Substitutions in a nanobody designed against a Lar family protein

The starting design is a 124-residue nanobody (VHH) modelled against a Lar family restriction alleviation protein from Bacillota, where it sits on a helical patch and the nearby loops.

Target sequence, possibly one domain of the protein: MDKLAHKAKSLIENLRPIQEDSKVIPFPCPRCGHDRMNRDIIKNALSRYVDVYICNQCGRDEAVRDLANLAPLPFKDWGMVKGMWR

Starting nanobody: DVQLVESGGGLVQPGGSLRLSCAASGFTSSIIGMSWFRQAPGKEREFIGAIDLDNGGIYYAVSEKGRFTISRDNSKNTLYLQMNSLRPEDTAVYYCAAKARVPGRPYGLGKHYWGQGTLVTVSS

Predicted complex (target, then binder):
């Protein structure tokens, strides 16, 4: 994992405590950047690659890519990392 | 030893049906999911579909168009592929794959295992 990918992963992982804070309005999905997160955090998916919740559409995309032996969406291309929220 | 053994391939006429089986054995860690792929002569290996053994989800390639059905016998670690309305373009070697958990690694960083394949020929 190159230095950019490592930095991106670390940035994403820092969201996990915020996602579990019941006082905070859910952020958009860190993977796709769309407002698709369930307000009940445990009803969302857990990423297969980093310890963070993602929307259920992204969870299905991770599963399909994984089982189809395709590379996952690189962390640098996650909406959160690109600053492409909403 | 880890083994994936495909069976059920053969010669079938266009419009016919076949059911492929894949028996998994020898795994020392949890199987995360199982998949079907195929490779026609001169072409790259193509994903057909998979079952996620953690949540039970079944996924198909967009191009599959509803002719193929994946199922599983949990008691025997056996994956099936039911193929209907077969066409000459379906002629290929069909491969079973399994992804197993690697302890201490995230689910997406598991290990893939491949069978040796079973030949399906669709011809008049």
């Amino acid at each position: 994992m190159d230095k950019l990918a490592h930095k991106a992963k670390s940035l994403i992982e820092n969201l996990r405590p915020i996602q579990e804070d019941s006082k905070v309005i859910p952020f958009p999905c860190p993977r796709c950047g769309h407002d698709r997160m369930n307000r009940d955090i445990i009803k969302n998916a857990l990423s297969r690659y980093v310890d963070v919740y993602i929307c259920n559409q992204c969870g299905r995309d991770e599963a399909v890519r994984d089982l189809a032996n395709l590379a996952p969406l690189p962390f640098k291309d996650w909406g959160m990392v690109k600053g492409m929220w909403r | 030893d880890v083994q994936l053994v495909e069976s059920g391939g053969g010669l079938v006429q266009p419009g016919g049906s076949l059911r492929l089986s894949c028996a998994a054995s020898g795994f020392t860690s949890s199987i995360i999911g199982m998949s079907w792929f195929r490779q026609a002569p001169g072409k790259e290996r193509e994903f057909i579909g998979a079952i996620d053994l953690d949540n039970g989800g079944i996924y198909y390639a967009v191009s599959e168009k509803g002719r193929f059905t994946i199922s599983r016998d949990n008691s025997k670690n056996t994956l099936y592929l039911q193929m209907n309305s077969l066409r000459p373009e379906d002629t290929a070697v069909y491969y079973c794959a399994a992804k197993a958990r690697v302890p201490g690694r995230p689910y997406g960083l598991g290990k893939h295992y491949w069978g040796q394949g079973t030949l399906v020929t669709v011809s008049s």

All structures and binding changes described here are computed predictions, and none has been confirmed by measurement. Residues are numbered sequentially along each chain, without an antibody numbering scheme.

On the helical patch, the binder's A50 and D52 lie against target L67, whose backbone takes a hydrogen bond from binder S35. Framework residues F37 and F47 cover target A68, binder Y59 rests on target A63 and V64, and binder K99 forms a salt bridge with target D66. Binder H112 reaches the D66 backbone and target loop residue N69. The binder's D52, Y107 and G108 meet another target loop residue, R48, while binder P106 touches its neighbour Y49.

Each mutant is made from the best design so far, called the baseline, and compared with it.

1. Q: Does Y107L, in CDR3, impair predicted binding to the target? A: No, predicted binding improves. Both tyrosine and leucine rest against target R48, but the mutant adds a backbone-to-backbone hydrogen bond with it. The smaller side chain may let the two main chains draw close enough to pair. Y107L is carried forward.

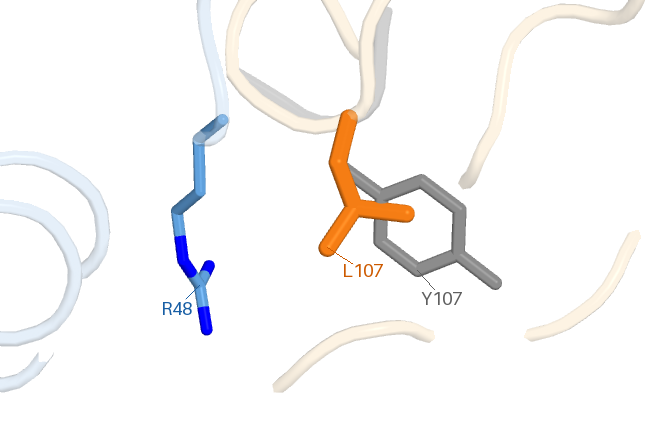
Y107L beside target R48, with the old side chain in gray, the new one in orange and the target in blue. These views use one predicted model apiece and draw its polar contacts as dashes; a bond that most other predictions lack is treated as absent in the text.

2. Q: Is A50S, in CDR2, a gain, a loss or a wash? A: A large predicted loss. Alanine sets its methyl group against target L67, whereas the serine mutant cannot be placed reliably on the target. A hydroxyl is probably costly to bury beside a leucine side chain, which offers it no hydrogen bond. The baseline keeps A50.

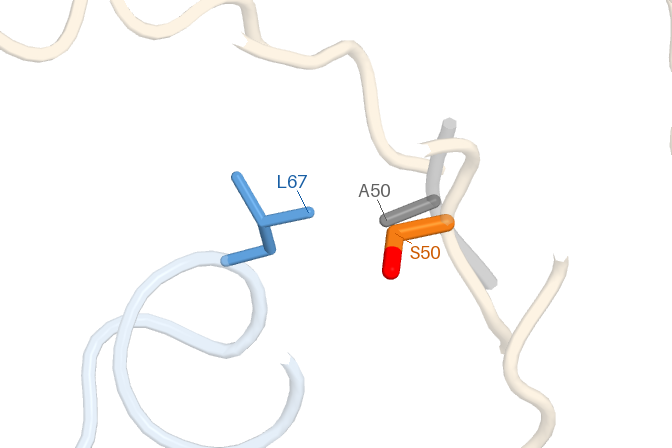
A50S and target L67.

3. Q: Does H112W, in CDR3, leave modelled binding better or worse than the baseline? A: Better. In the baseline, histidine only lies against target N69. Tryptophan keeps that contact, hydrogen bonds to N69 and extends to target L67, which binder F47 now touches too. The indole seems to suit this spot by offering both a broad nonpolar face and a hydrogen bond donor. H112W joins Y107L in the baseline.

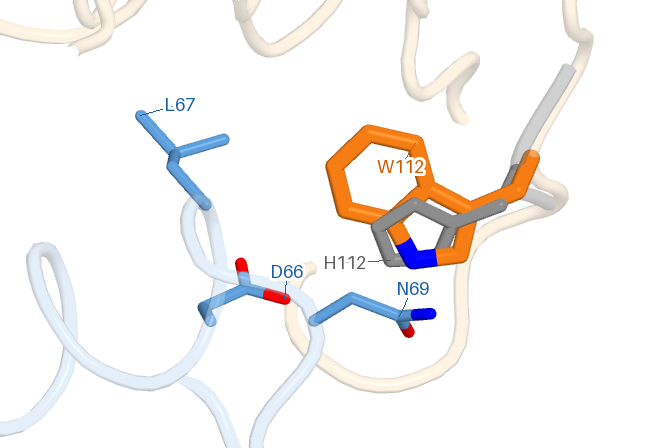
H112W with target D66, L67 and N69.

4. Q: Is the computed effect of K99E, in CDR3, on affinity enhancing, neutral or detrimental? A: Strongly detrimental. Lysine lies along target D66 and forms a salt bridge with it. The mutant has no dependable bound arrangement, so the reason is an inference: glutamate would replace an attraction with repulsion between two acids. K99 stays.

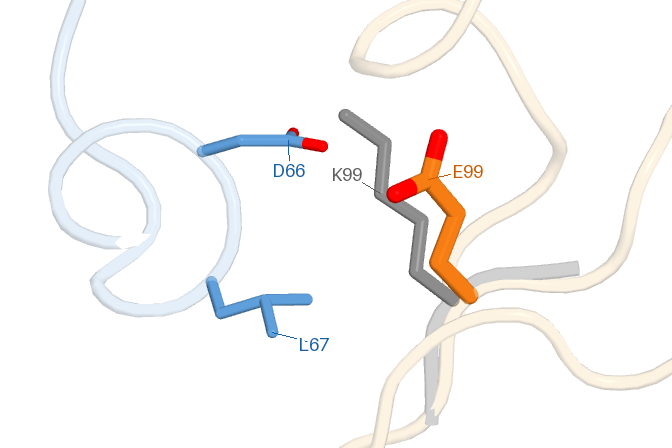
K99E laid onto the baseline's pose, with target D66 and L67.

5. Q: Is the CDR2 mutant Y59R predicted to bind more strongly? A: No, it is predicted to bind far more weakly. In the current baseline, tyrosine spreads across target R60, A63, V64 and L67. Arginine keeps only the packing against V64 and brings its positive charge near R60, while binder F47 loses target L67. Lost packing and charge repulsion probably both contribute. Y59 is retained.

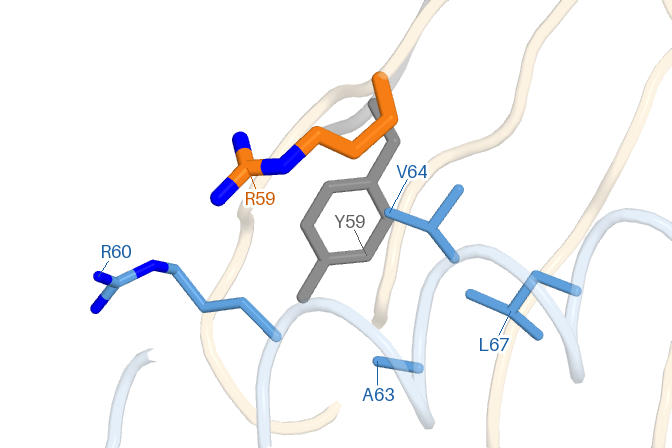
Y59R with target R60, A63, V64 and L67.

6. Q: Does N55L, in CDR2, impair predicted binding? A: No, it is left about the same. Asparagine only grazes target R48, and leucine brushes R48, G59 and A63 just as lightly. Binder D54 gains a salt bridge to R48, but the contacts do not explain why this brings no net benefit. The substitution is not carried forward.

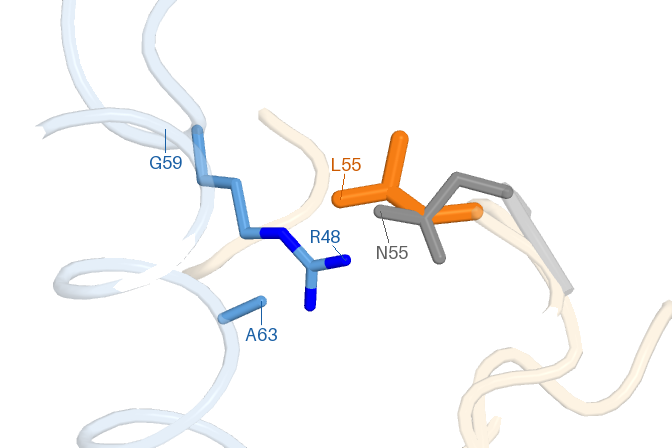
N55L near target R48, G59 and A63.

7. Q: A quick check on A50R, in CDR2: gain, loss or wash? A: A large predicted loss. The alanine contact with target L67 gives way to a complex too uncertain to interpret. Arginine is long and charged, but the much smaller serine also fares badly, so size alone is unlikely to explain both. The position appears to favor a compact nonpolar group, and A50 stays.

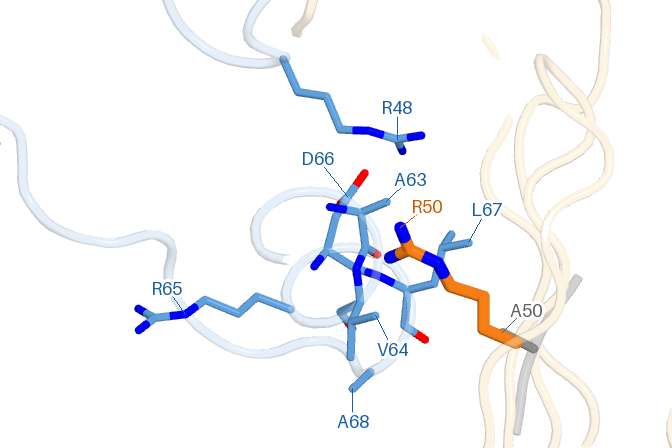
A50R laid onto the baseline's pose, with target R48 and A63 through A68.

8. Q: Does L107H, in CDR3, make expected binding better or worse? A: Worse. Histidine still leans on target R48, but the backbone hydrogen bond seen with leucine disappears. The original tyrosine lacks that bond too, which suggests that a flat ring here holds the main chain less favorably than leucine does. The baseline keeps L107.

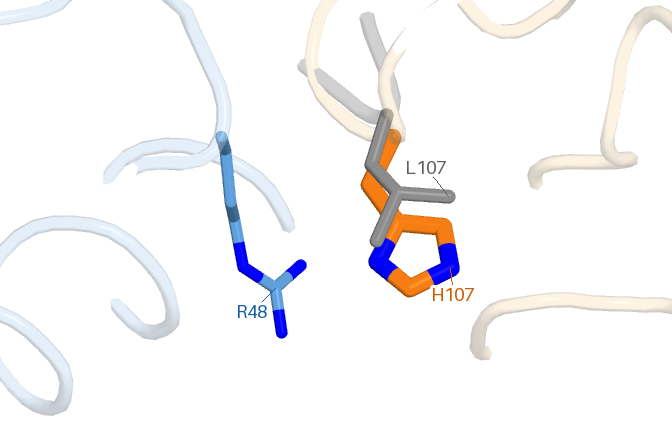
L107H beside target R48.

9. Q: How does I32Y, in CDR1, affect predicted affinity: is it enhancing, neutral or detrimental? A: Enhancing. Isoleucine hardly reaches target R48, whereas tyrosine lies against target D66 and hydrogen bonds to it. Binder L109 also gains contact with target Y49. In exchange, binder D52 and Y59 come away from target L67, and binder K99 loses its packing against D66 while keeping the salt bridge. A hydroxyl on a long ring is a good partner for aspartate, and the gains apparently outweigh the losses. I32Y joins Y107L and H112W.

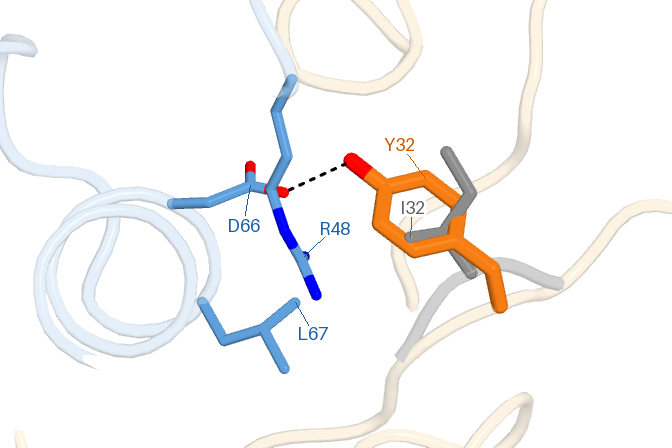
I32Y with target R48, D66 and L67.

10. Q: Is the CDR2 mutant D52E predicted to bind more strongly? A: No, it appears comparable. Either acid forms a salt bridge with target R48. The longer glutamate also reaches target L67, and binder K99 again nestles against target D66, without a clear benefit. The charge pairing may matter more than side chain length. D52 remains.

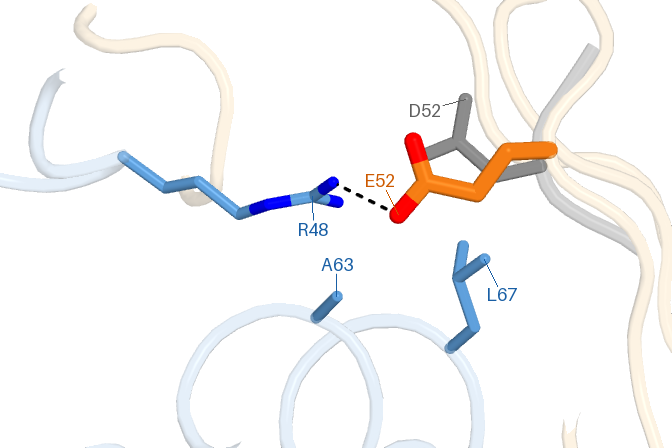
D52E with target R48, A63 and L67.

11. Q: Does G33F, in CDR1, impair modelled binding? A: Yes, severely. Glycine makes only faint contact with target L67, and no trustworthy placement emerges for the phenylalanine mutant. A light contact need not mean spare room: the ring may crowd the target helix, or the binder's loop may need the backbone freedom of glycine. G33 is kept.

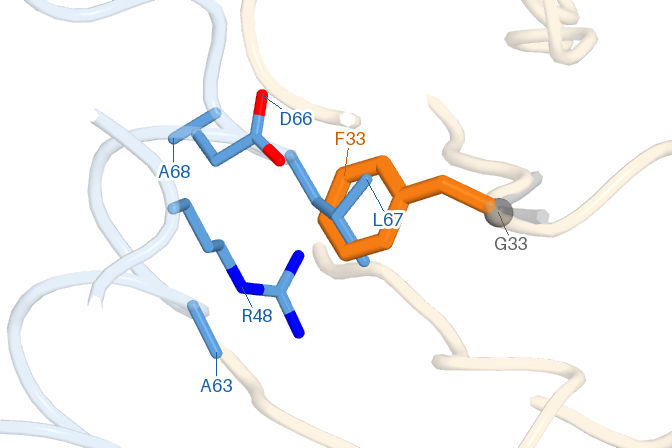
G33F laid onto the baseline's pose, with target R48, A63, D66, L67 and A68.

12. Q: Is N55D, in CDR2, a gain, a loss or a wash? A: A predicted wash. Asparagine skims target R48, and aspartate makes no lasting contact with the target. An acid might be expected to attract that arginine, but this position seems too peripheral to hold such a pair. The baseline is unchanged.

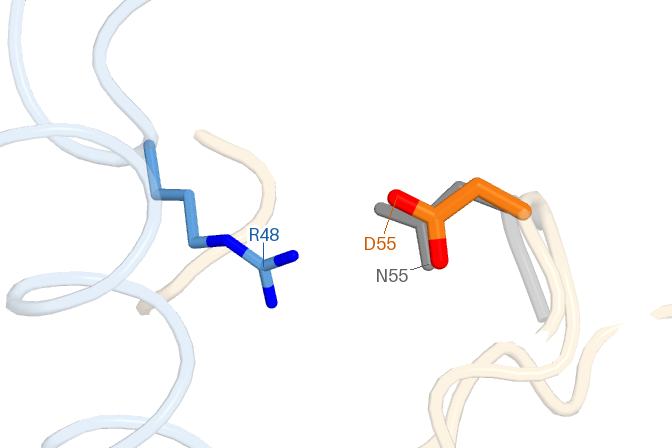
N55D and target R48.

13. Q: Does P106A, in CDR3, leave predicted binding better or worse? A: Neither, it looks about equal. Alanine rests on target Y49 as proline does. A small nonpolar surface appears sufficient against the aromatic ring, with little dependence on the rigidity of proline. P106 stays in the baseline.

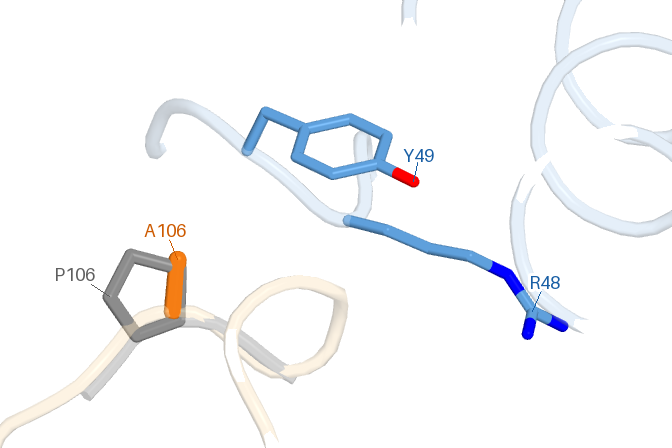
P106A with target R48 and Y49.

14. Q: Is G108I, in CDR3, enhancing, neutral or detrimental for computed affinity? A: Strongly detrimental. Glycine pairs its backbone with that of target R48. Isoleucine touches target Y49 and P72 instead, and the disruption spreads: binder L107 loses its own backbone bond to R48, and binder P106 leaves Y49. The bulky, branched side chain probably pushes the two loops out of alignment. G108 is retained.

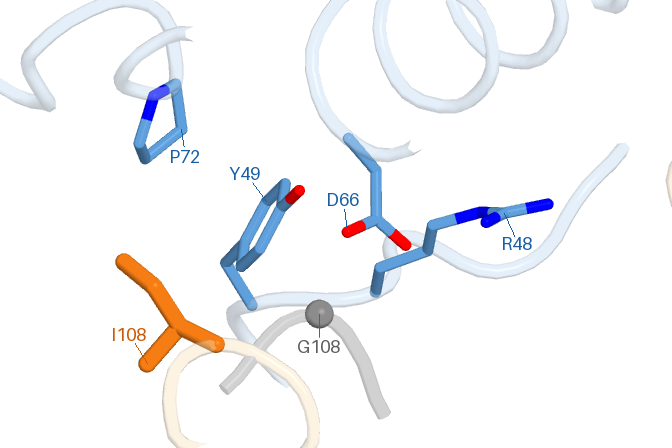
G108I with target R48, Y49, D66 and P72.

15. Q: Is the CDR3 mutant G108A predicted to bind more strongly? A: No, it appears comparable. Alanine preserves the backbone hydrogen bond to target R48 and adds packing against R48, Y49 and D66, although binder L109 loses Y49. Taken with the isoleucine result, this suggests that a side chain is tolerated here if it is small enough to leave the backbones paired. The baseline keeps glycine.

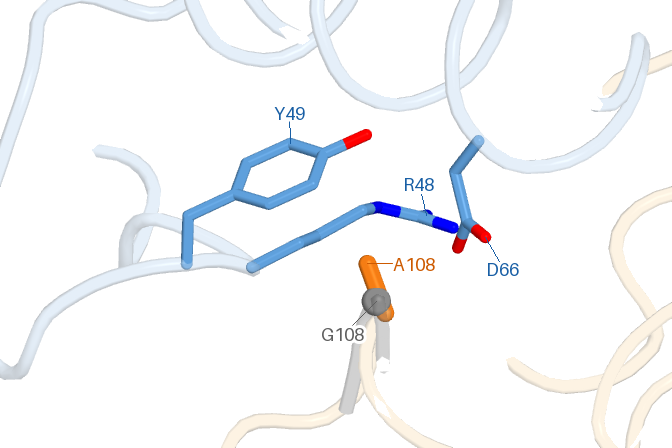
G108A with target R48, Y49 and D66.

16. Q: Does N55Q, in CDR2, impair expected binding? A: No, it is left intact. Glutamine, like asparagine, makes only glancing contact with target R48, and binder D52 regains target L67 to no evident effect. With leucine, aspartate and glutamine all about neutral, position 55 probably contributes little to the interface. N55 stays.

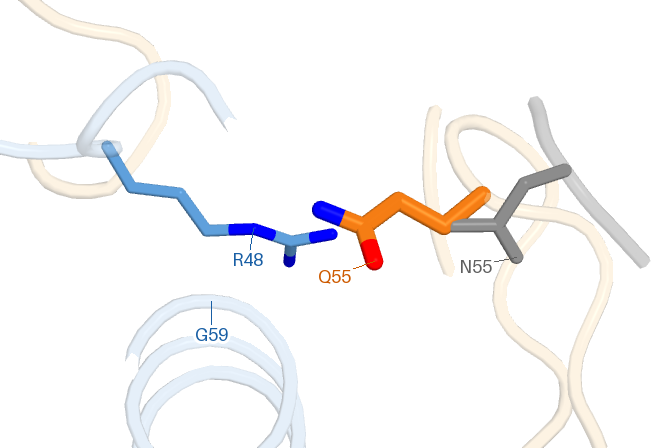
N55Q near target R48 and G59.

17. Q: Does S35F, in CDR1, come out as a gain, a loss or a wash? A: A predicted loss. Phenylalanine trades serine's hydrogen bond to the target L67 backbone for packing against that residue. Binder D52 and Y59 also gain L67, and binder F47 gains target N69. However, D52 loses its salt bridge to target R48, Y59 leaves target A63, and binder F37 leaves target A68. The ring seems to shift how the binder sits, at a cost the new packing does not repay. S35 is kept.

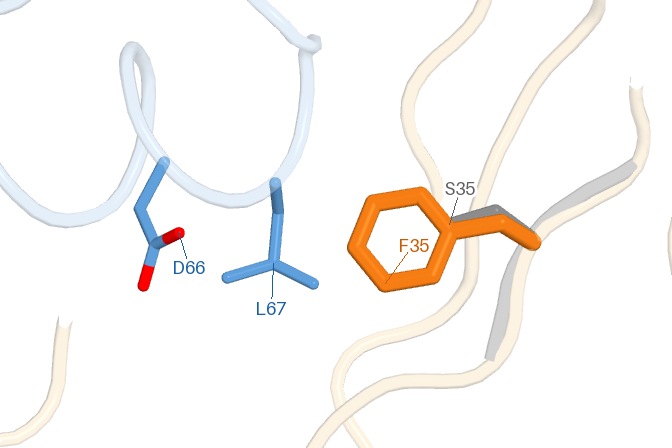
S35F with target D66 and L67, the old binder laid onto the new pose.

The best design overall is mutant 9, which carries I32Y, Y107L and H112W. It is predicted to bind far better than the starting design, and its interface is modelled with confidence.

Final nanobody: DVQLVESGGGLVQPGGSLRLSCAASGFTSSIYGMSWFRQAPGKEREFIGAIDLDNGGIYYAVSEKGRFTISRDNSKNTLYLQMNSLRPEDTAVYYCAAKARVPGRPLGLGKWYWGQGTLVTVSS

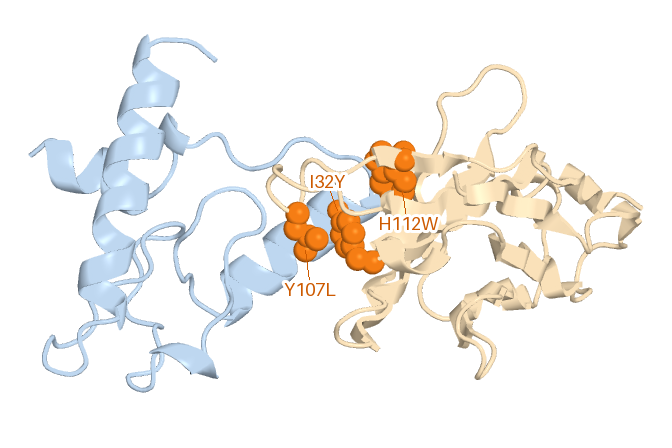
The whole final complex, with the target in pale blue, the binder in pale orange and the side chains of Y32, L107 and W112 as orange spheres.

On the target's helical patch, the predictions favor a close nonpolar fit with well-placed hydrogen bonds. Target L67 is served by a small nonpolar residue at binder position 50, by S35 bonding to its backbone, and by the rings of F47 and W112. That tryptophan also hydrogen bonds to target N69. Binder F37 and F47 cover target A68, and the aromatic Y59 covers target A63 and V64.

Around the target's charged residues, the predictions favor complementary partners. Target D66 takes a positive charge from binder K99 and a hydrogen bond from Y32. Target R48 takes either acid at binder position 52, along with backbone bonds from leucine at 107 and glycine or alanine at 108. Binder P106 and L109 add nonpolar contact with target Y49.

The predictions argue against polar or charged side chains at binder position 50, bulk at 33, 35 or 108, and tyrosine or histidine at 107. They also disfavor like charges, whether an acid at 99 facing target D66 or arginine at 59 near target R60. Binder position 55 tolerates every replacement tried, and 106 accepts alanine, though neither offers a predicted gain.